# Side-chain requirements at the interface of a HicB-like antitoxin

The target is the HicB-like antitoxin of toxin-antitoxin system domain-containing protein from *Secundilactobacillus malefermentans*. Every structure and every binding outcome below is computed; none has been measured.

Target sequence: MQNDMVSYPAVLTPLENDHFLISFPDIPGAFATAPCLSDAFSLAVDTLGSALLDRPNLPLPSDPPKNQFGPDGSLTILISVDLTHVA

Starting antibody Fv, with heavy chain (HC) and light chain (LC) each numbered sequentially: VH: EVQLVQSGAEVKKPGSSVKVSCKASGYTFTEYLMNWVRQAPGQGLEWMGEIVPLLDETFYAQKFQGRVTITADKSTSTAYMELSSLRSEDTAVYYCARGDLLYRPYKGMDYWGQGTTVTVSS VL: DIQMTQSPSSLSASVGDRVTITCRISENIRNALAWYQQKPGKAPKLLIYAASNLADGVPSRFSGSGSGTDFTLTISSLQPEDFATYYCQHKYNYTLTFGQGTKLEIK

## Around target Phe31 and Arg55

The first variant combines HC Val52Ala + HC Leu102Arg + LC Asn93Leu. Computationally, the binder carrying these substitutions binds favorably compared with the starting design, and all three are carried forward as the template. In the starting design, HC Val52 in CDR-H2 lies against target Phe31, HC Leu102 in CDR-H3 against target Ala32, and LC Asn93 in CDR-L3 hydrogen-bonds to target Arg55. In the variant, HC Ala52 keeps its contact with Phe31, HC Arg102 makes only loose contact near Phe31, Ala32 and Thr33, and LC Leu93 packs against target Asp54 and Arg55. HC Leu33 now reaches Phe31 and HC Leu101 reaches target Leu21, while LC Tyr94 gives up its hydrogen bonds to Arg55 and the Pro28 backbone. The gain may reflect more apolar packing in exchange for polar contacts, but the three substitutions cannot be ranked.

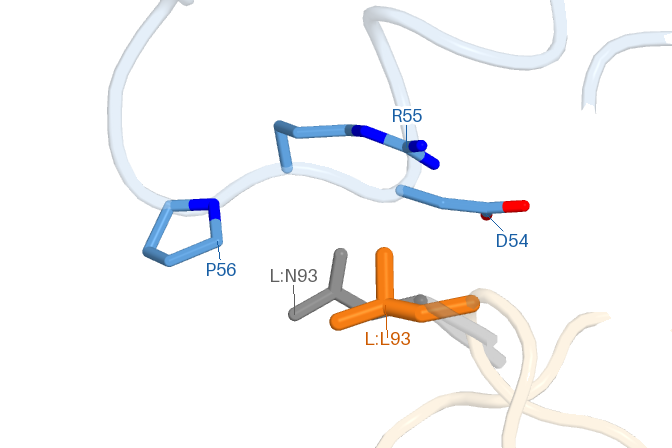
LC Asn93Leu near target Asp54, Arg55 and Pro56, with the old side chain in gray, the new one in orange and the target in blue. In every panel, a dashed line is a polar contact in that particular model; a bond that most other predictions lack is treated as absent in the text.

## The CDR-H3 tyrosine and the CDR-H2 leucine

The next variant carries HC Thr28Asn + HC Tyr103Phe. In this variant, recognition of the target is predicted to be much poorer, and the template stands. HC Thr28 in CDR-H1 only grazes target Glu16. HC Tyr103 is far more engaged: it packs on target Ala30, Ser50, Ala51 and Asp54, hydrogen-bonds to Asp54, and pairs backbone to backbone with Phe31. The variant has no confidently predicted placement, so no replacement contacts can be read. Phenylalanine keeps the ring but lacks the hydroxyl, so a lost polar contact is a plausible contributor, though HC Thr28Asn changes at the same time.

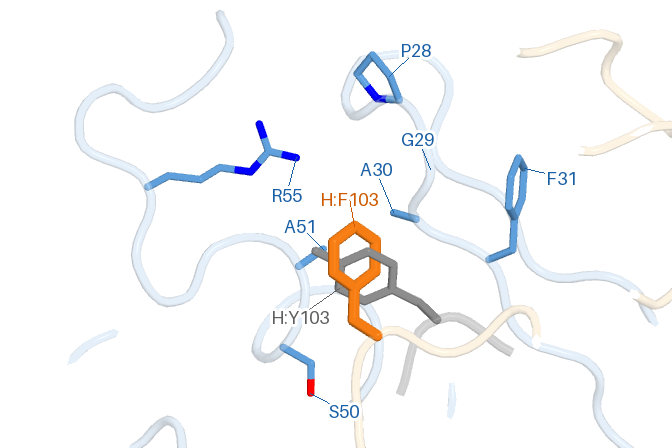
HC Tyr103Phe beside target residues including Ala30, Phe31, Ser50 and Ala51.

HC Leu54Ala + LC Tyr92Ser + LC Leu93Gly come together in the following variant. Judged against the template, they confer strongly diminished predicted binding and are set aside. In the template, HC Leu54 in CDR-H2 packs on target Thr13, Leu15 and Leu21, the LC Tyr92 side chain hydrogen-bonds to the backbone of target Asp54, and LC Leu93 covers Asp54 and Arg55. No trustworthy pose replaces these contacts. All three substitutions shorten a side chain, so lost packing on both chains is a reasonable inference, with no way to divide the blame.

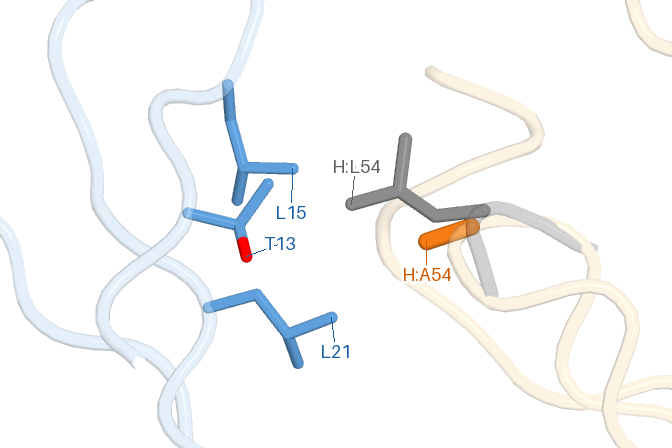
HC Leu54Ala, laid onto the earlier design's pose, near target Thr13, Leu15 and Leu21.

HC Tyr103Asn is tested alone. After this substitution, the binder is expected to show a large loss in affinity relative to the template, which is retained. The same tyrosine contacts are at stake: packing on target Ala30, Ser50, Ala51 and Asp54, and the hydrogen bond to Asp54. Here, too, the modelled interface is not confident. Asparagine is polar but small and has no aromatic ring, so it probably cannot fill the same space. Because nothing else changes, the predicted loss belongs to this position.

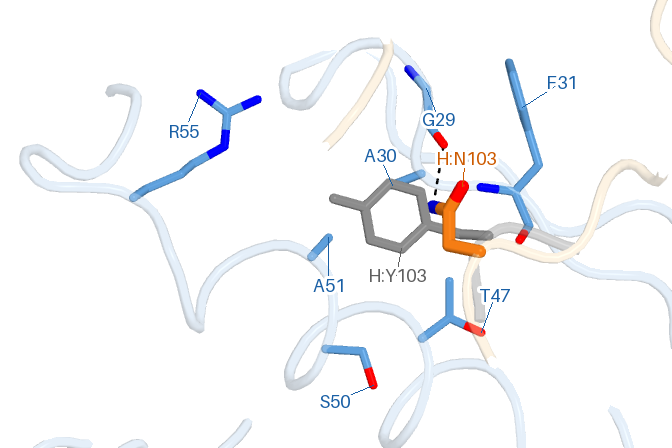
HC Tyr103Asn near target residues including Ala30, Phe31, Ser50 and Ala51.

## The Pro28 loop and the Asp54 helix end

HC Phe59Trp + HC Arg104Leu form the next variant. The computed call is that binding is sharply down, and neither substitution is kept. HC Phe59 in CDR-H2 packs on target Pro28, Gly29 and Phe31; HC Arg104 in CDR-H3 packs on target Ser50 and forms a salt bridge with Asp54. The prediction does not settle on a position for either new residue. Tryptophan is bulkier than phenylalanine and leucine carries no charge, so either change could disturb the fit, and this pair does not separate them.

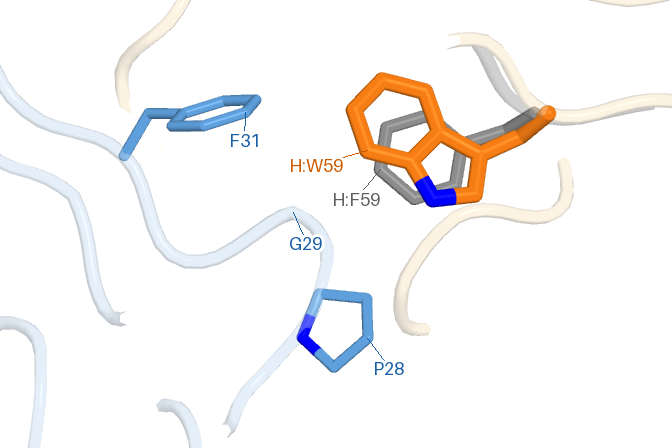
HC Phe59Trp, laid onto the earlier design's pose, near target Pro28, Gly29 and Phe31.

HC Glu31Tyr + HC Tyr103Arg are then introduced together. Assuming the binder acquires both, the modelled complex will be much less stable, and the template is unchanged. HC Glu31 in CDR-H1 packs on target Leu15 and hydrogen-bonds to target Asn17, while HC Tyr103 makes the CDR-H3 contacts already described. Confidence in the variant's pose is too low to trace either region. Arginine replaces a neutral aromatic side chain with a charged, flexible one, a likely poor match for packing on Ala30 and Ala51, but the change at HC Glu31 may also contribute.

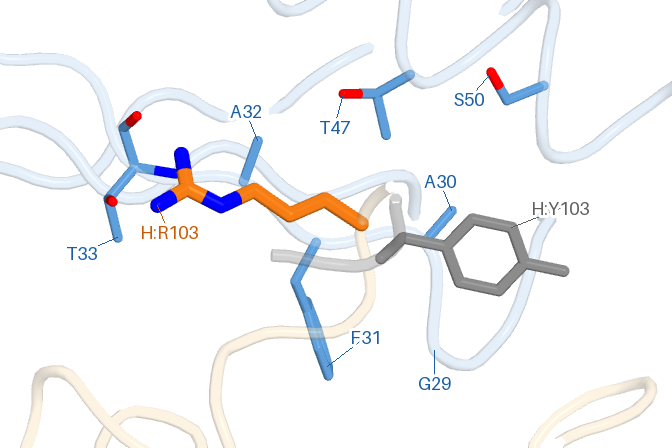
HC Tyr103Arg, laid onto the earlier design's pose, near target residues including Ala30, Phe31 and Ser50.

## The heavy-chain surface facing target Phe31

HC Leu33Thr + HC Ala52Leu alter neighboring contacts to one target residue. Computationally, the binder carrying them binds far less favorably than the template, so both are dropped. HC Leu33 and HC Ala52 each pack on target Phe31. The variant gives no dependable view of what follows. One substitution makes a side chain more polar and the other makes one larger, so the balance of size and polarity around Phe31 is probably upset; which change matters more remains open.

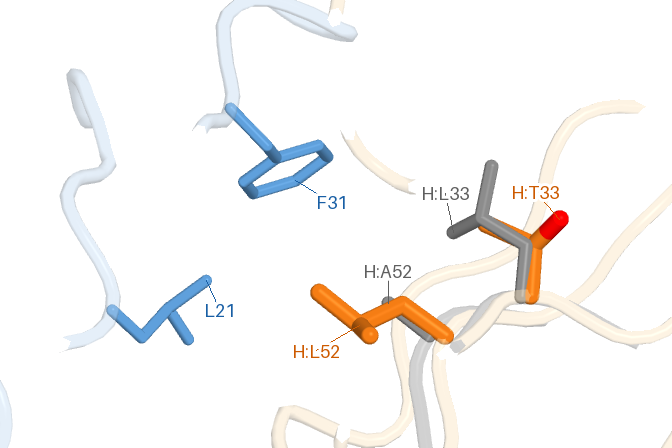
HC Leu33Thr and HC Ala52Leu near target Leu21 and Phe31.

The next variant joins HC Leu101Arg + HC Arg102Ser + LC Leu93Asp. In this variant, recognition of the target is predicted to be much poorer, and the template is kept. HC Leu101 packs on target Leu21, Phe31 and Thr33, HC Arg102 makes only weak contact nearby, and LC Leu93 packs on Asp54 and Arg55. The new arrangement cannot be modelled with confidence. Placing charge at the two leucine positions is the likeliest difficulty, since both make apolar contacts and LC Asp93 would also sit near the target's own Asp54. The individual effects are not resolved.

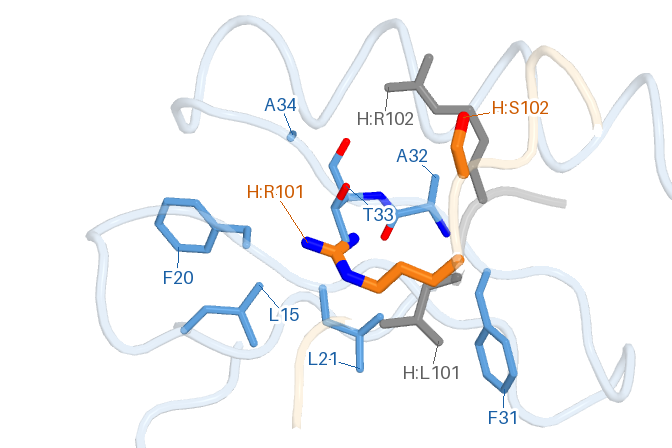
HC Leu101Arg and HC Arg102Ser, laid onto the earlier design's pose, near target residues including Leu21, Phe31, Ala32 and Thr33.

## From the CDR-L3 leucine to the CDR-H1 glutamate

HC Glu57Tyr + LC Leu93Trp place an aromatic residue on each chain. Judged against the template, the pair confers strongly diminished predicted binding and is not adopted. HC Glu57 in CDR-H2 makes only marginal contact with target Pro28 and Phe31, whereas LC Leu93 packs firmly on Asp54 and Arg55. No reliable interface emerges for the variant. Both new side chains are large, so crowding is a plausible cause, but its location is uncertain.

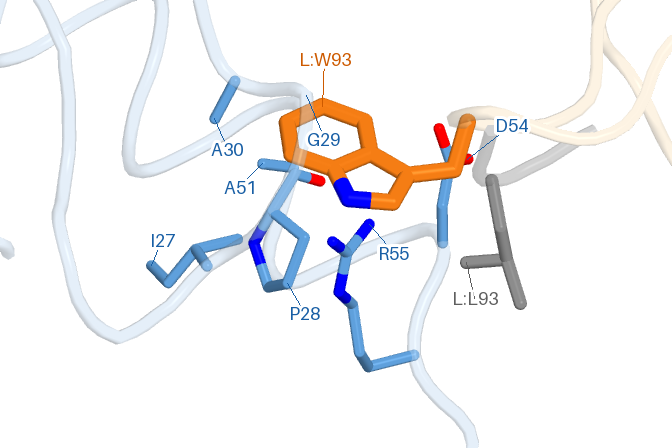
LC Leu93Trp, laid onto the earlier design's pose, near target residues including Pro28, Ala51, Asp54 and Arg55.

HC Glu31Tyr returns, now as HC Glu31Tyr + HC Ala52His. After these substitutions, the binder is expected to show a large loss in affinity relative to the template, which again carries over unaltered. The template contacts are HC Glu31 with target Leu15 and Asn17, and HC Ala52 with Phe31. Neither new residue has a confidently placed counterpart. Tyrosine removes the acidic group and histidine is larger and more polar than alanine, so both sites are suspect and neither is isolated.

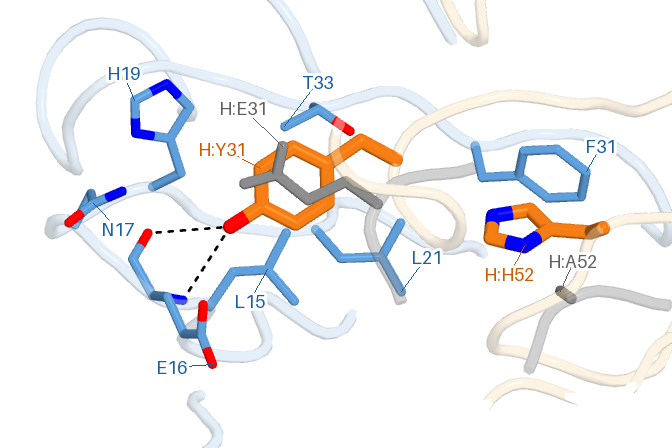
HC Glu31Tyr and HC Ala52His near target residues including Leu15, Asn17 and Phe31.

## Target Ser50, Asp54 and Pro28

HC Arg104Tyr is a single substitution. The computed call is that binding is sharply down, and HC Arg104 stays. In the template, this arginine packs on target Ser50 and forms a salt bridge with Asp54. The tyrosine version yields no confident pose of its own. It lacks the positive charge and brings a rigid ring, and either property could be responsible. The loss itself can be assigned to this position.

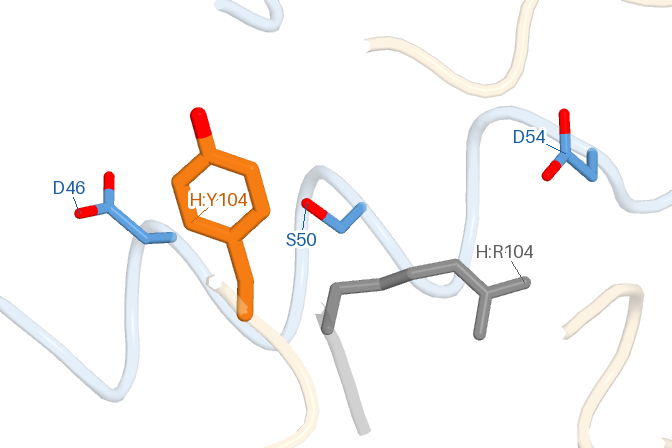
HC Arg104Tyr near target Asp46, Ser50 and Asp54.

LC Tyr94Thr, in CDR-L3, is also tested alone. Assuming the binder acquires it, the modelled complex will be more stable, and LC Thr94 enters the template. Both the tyrosine and the threonine pack on target Pro28. The smaller side chain therefore preserves the recorded contact, but the contacts do not explain why the prediction improves.

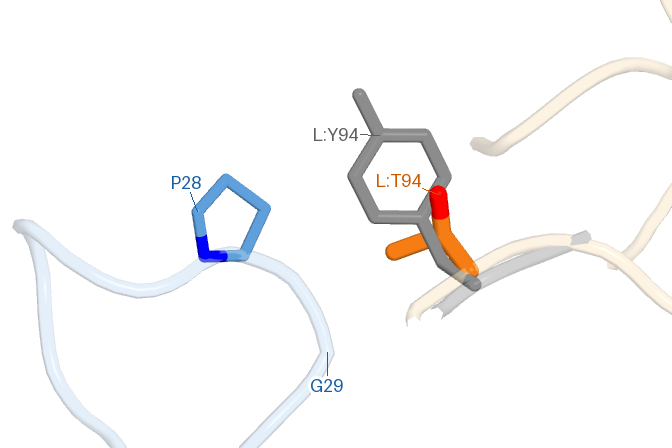
LC Tyr94Thr near target Pro28 and Gly29.

HC Arg104Gly + LC Ile29Val follow on this updated template. Computationally, the binder carrying both binds favorably compared with the template, and both are carried forward. HC Arg104 loses its Ser50 packing and its salt bridge with Asp54; HC Gly104 merely approaches target Leu43. LC Ile29 in CDR-L1 has no steady target contact, nor does its valine replacement. Elsewhere, HC Thr28 gains packing and a hydrogen bond with target Asn17, and HC Glu31 reaches target His19, while HC Tyr103 loses its backbone pairing with Phe31 and its packing on Ala51. Glycine, like tyrosine, lacks the arginine's charge, so the lost salt bridge alone probably does not explain the earlier failure; the ring's bulk is a better candidate. The gain still belongs to the pair.

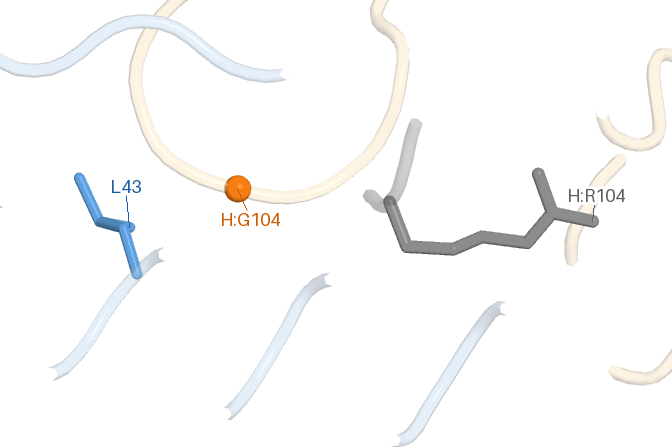
HC Arg104Gly near target Leu43, with the old binder laid onto the new pose.

## The CDR-H1 edge at target Asn17

HC Thr28Ser + HC Gly108Trp + HC Met109Leu are combined next. In this variant, recognition of the target is predicted to be poorer, and the template is retained. HC Thr28 packs on target Glu16 and Asn17 and hydrogen-bonds to Asn17; HC Ser28 only skims Glu16. HC positions 108 and 109 have no steady target contact before or after. HC Pro105 gains packing on Ser50 and HC Lys107 a hydrogen bond to the Gly29 backbone, but HC Tyr103 loses its backbone pairing with Thr33 and its packing on Pro35. Serine lacks threonine's methyl group, which may weaken the Asn17 contact, though the CDR-H3 changes could also matter.

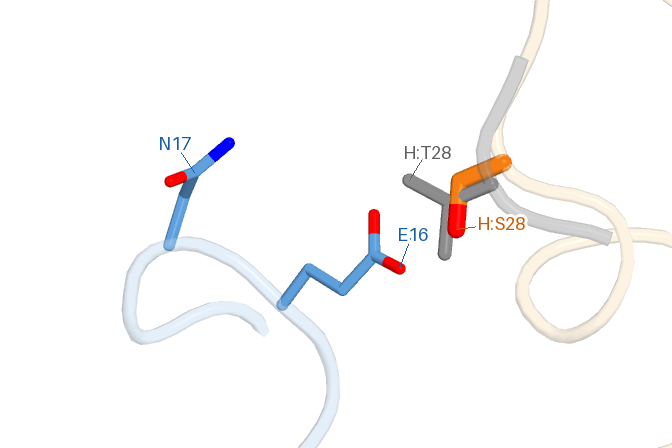
HC Thr28Ser near target Glu16 and Asn17.

HC Thr28Ser appears again with HC Tyr32His + LC Tyr92Ser. Judged against the template, the combination confers diminished predicted binding and is not carried forward. HC Ser28 again keeps only slight contact, this time with Asn17, and HC position 32 has no steady target contact in either version. LC Tyr92 packs on target Ala51 and its side chain hydrogen-bonds to the Ala51 backbone; LC Ser92 does neither. The shorter serine probably cannot span the same distance, but the shared loss at HC Thr28 prevents a clean assignment.

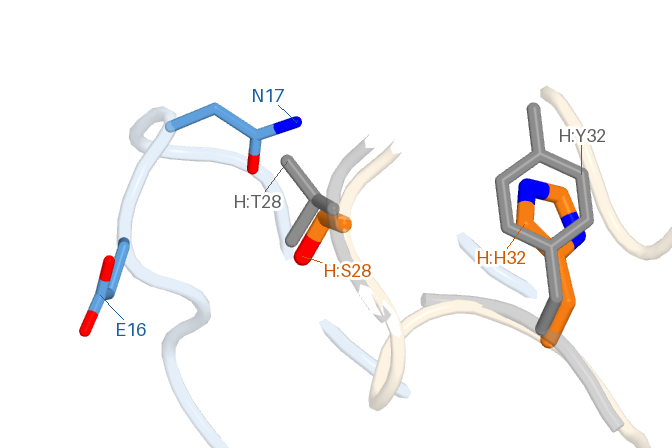
HC Thr28Ser and HC Tyr32His near target Glu16 and Asn17.

## The assembled interface

The best design carries HC Val52Ala, HC Leu102Arg, HC Arg104Gly, LC Ile29Val, LC Asn93Leu and LC Tyr94Thr. It is predicted to bind far better than the starting design, with a confidently modelled interface.

Best design, HC and LC: VH: EVQLVQSGAEVKKPGSSVKVSCKASGYTFTEYLMNWVRQAPGQGLEWMGEIAPLLDETFYAQKFQGRVTITADKSTSTAYMELSSLRSEDTAVYYCARGDLRYGPYKGMDYWGQGTTVTVSS VL: DIQMTQSPSSLSASVGDRVTITCRISENVRNALAWYQQKPGKAPKLLIYAASNLADGVPSRFSGSGSGTDFTLTISSLQPEDFATYYCQHKYLTTLTFGQGTKLEIK

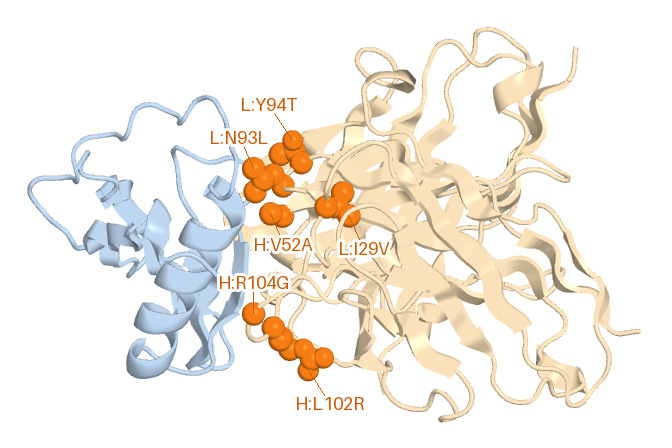
The whole final complex, with the target in pale blue, the binder in pale orange and the side chains that differ from the start as orange spheres.

## What this target wants from a binder

The predictions favor an apolar heavy-chain surface around target Phe31. HC Leu33, HC Ala52, HC Phe59 and HC Leu101 all pack there, and HC Leu54 covers Thr13, Leu15 and Leu21. Polar, charged or resized replacements at these positions accompany large predicted losses, always in combinations, so the value of each residue is likely rather than proven. At HC position 52, a small side chain looks safest.

HC Tyr103 has the firmest support: asparagine alone is predicted to be severely damaging, and the phenylalanine and arginine combinations agree. HC position 104 favors glycine over tyrosine, although glycine arrived with LC Ile29Val. An arginine there is dispensable in the modelled complex, where LC Arg30 still forms a salt bridge with target Asp54.

At the CDR-H1 edge, HC Thr28 and HC Glu31 suit target Asn17 and His19 through polar contacts, and their replacements are best avoided, with the caveat that none was tested alone. On the light chain, a medium-sized apolar residue is favored at position 93, where glycine, aspartate and tryptophan all appear in losing combinations. Threonine is favored at position 94 against Pro28, on the evidence of a single substitution, and tyrosine at position 92 is worth keeping for its contact with Ala51.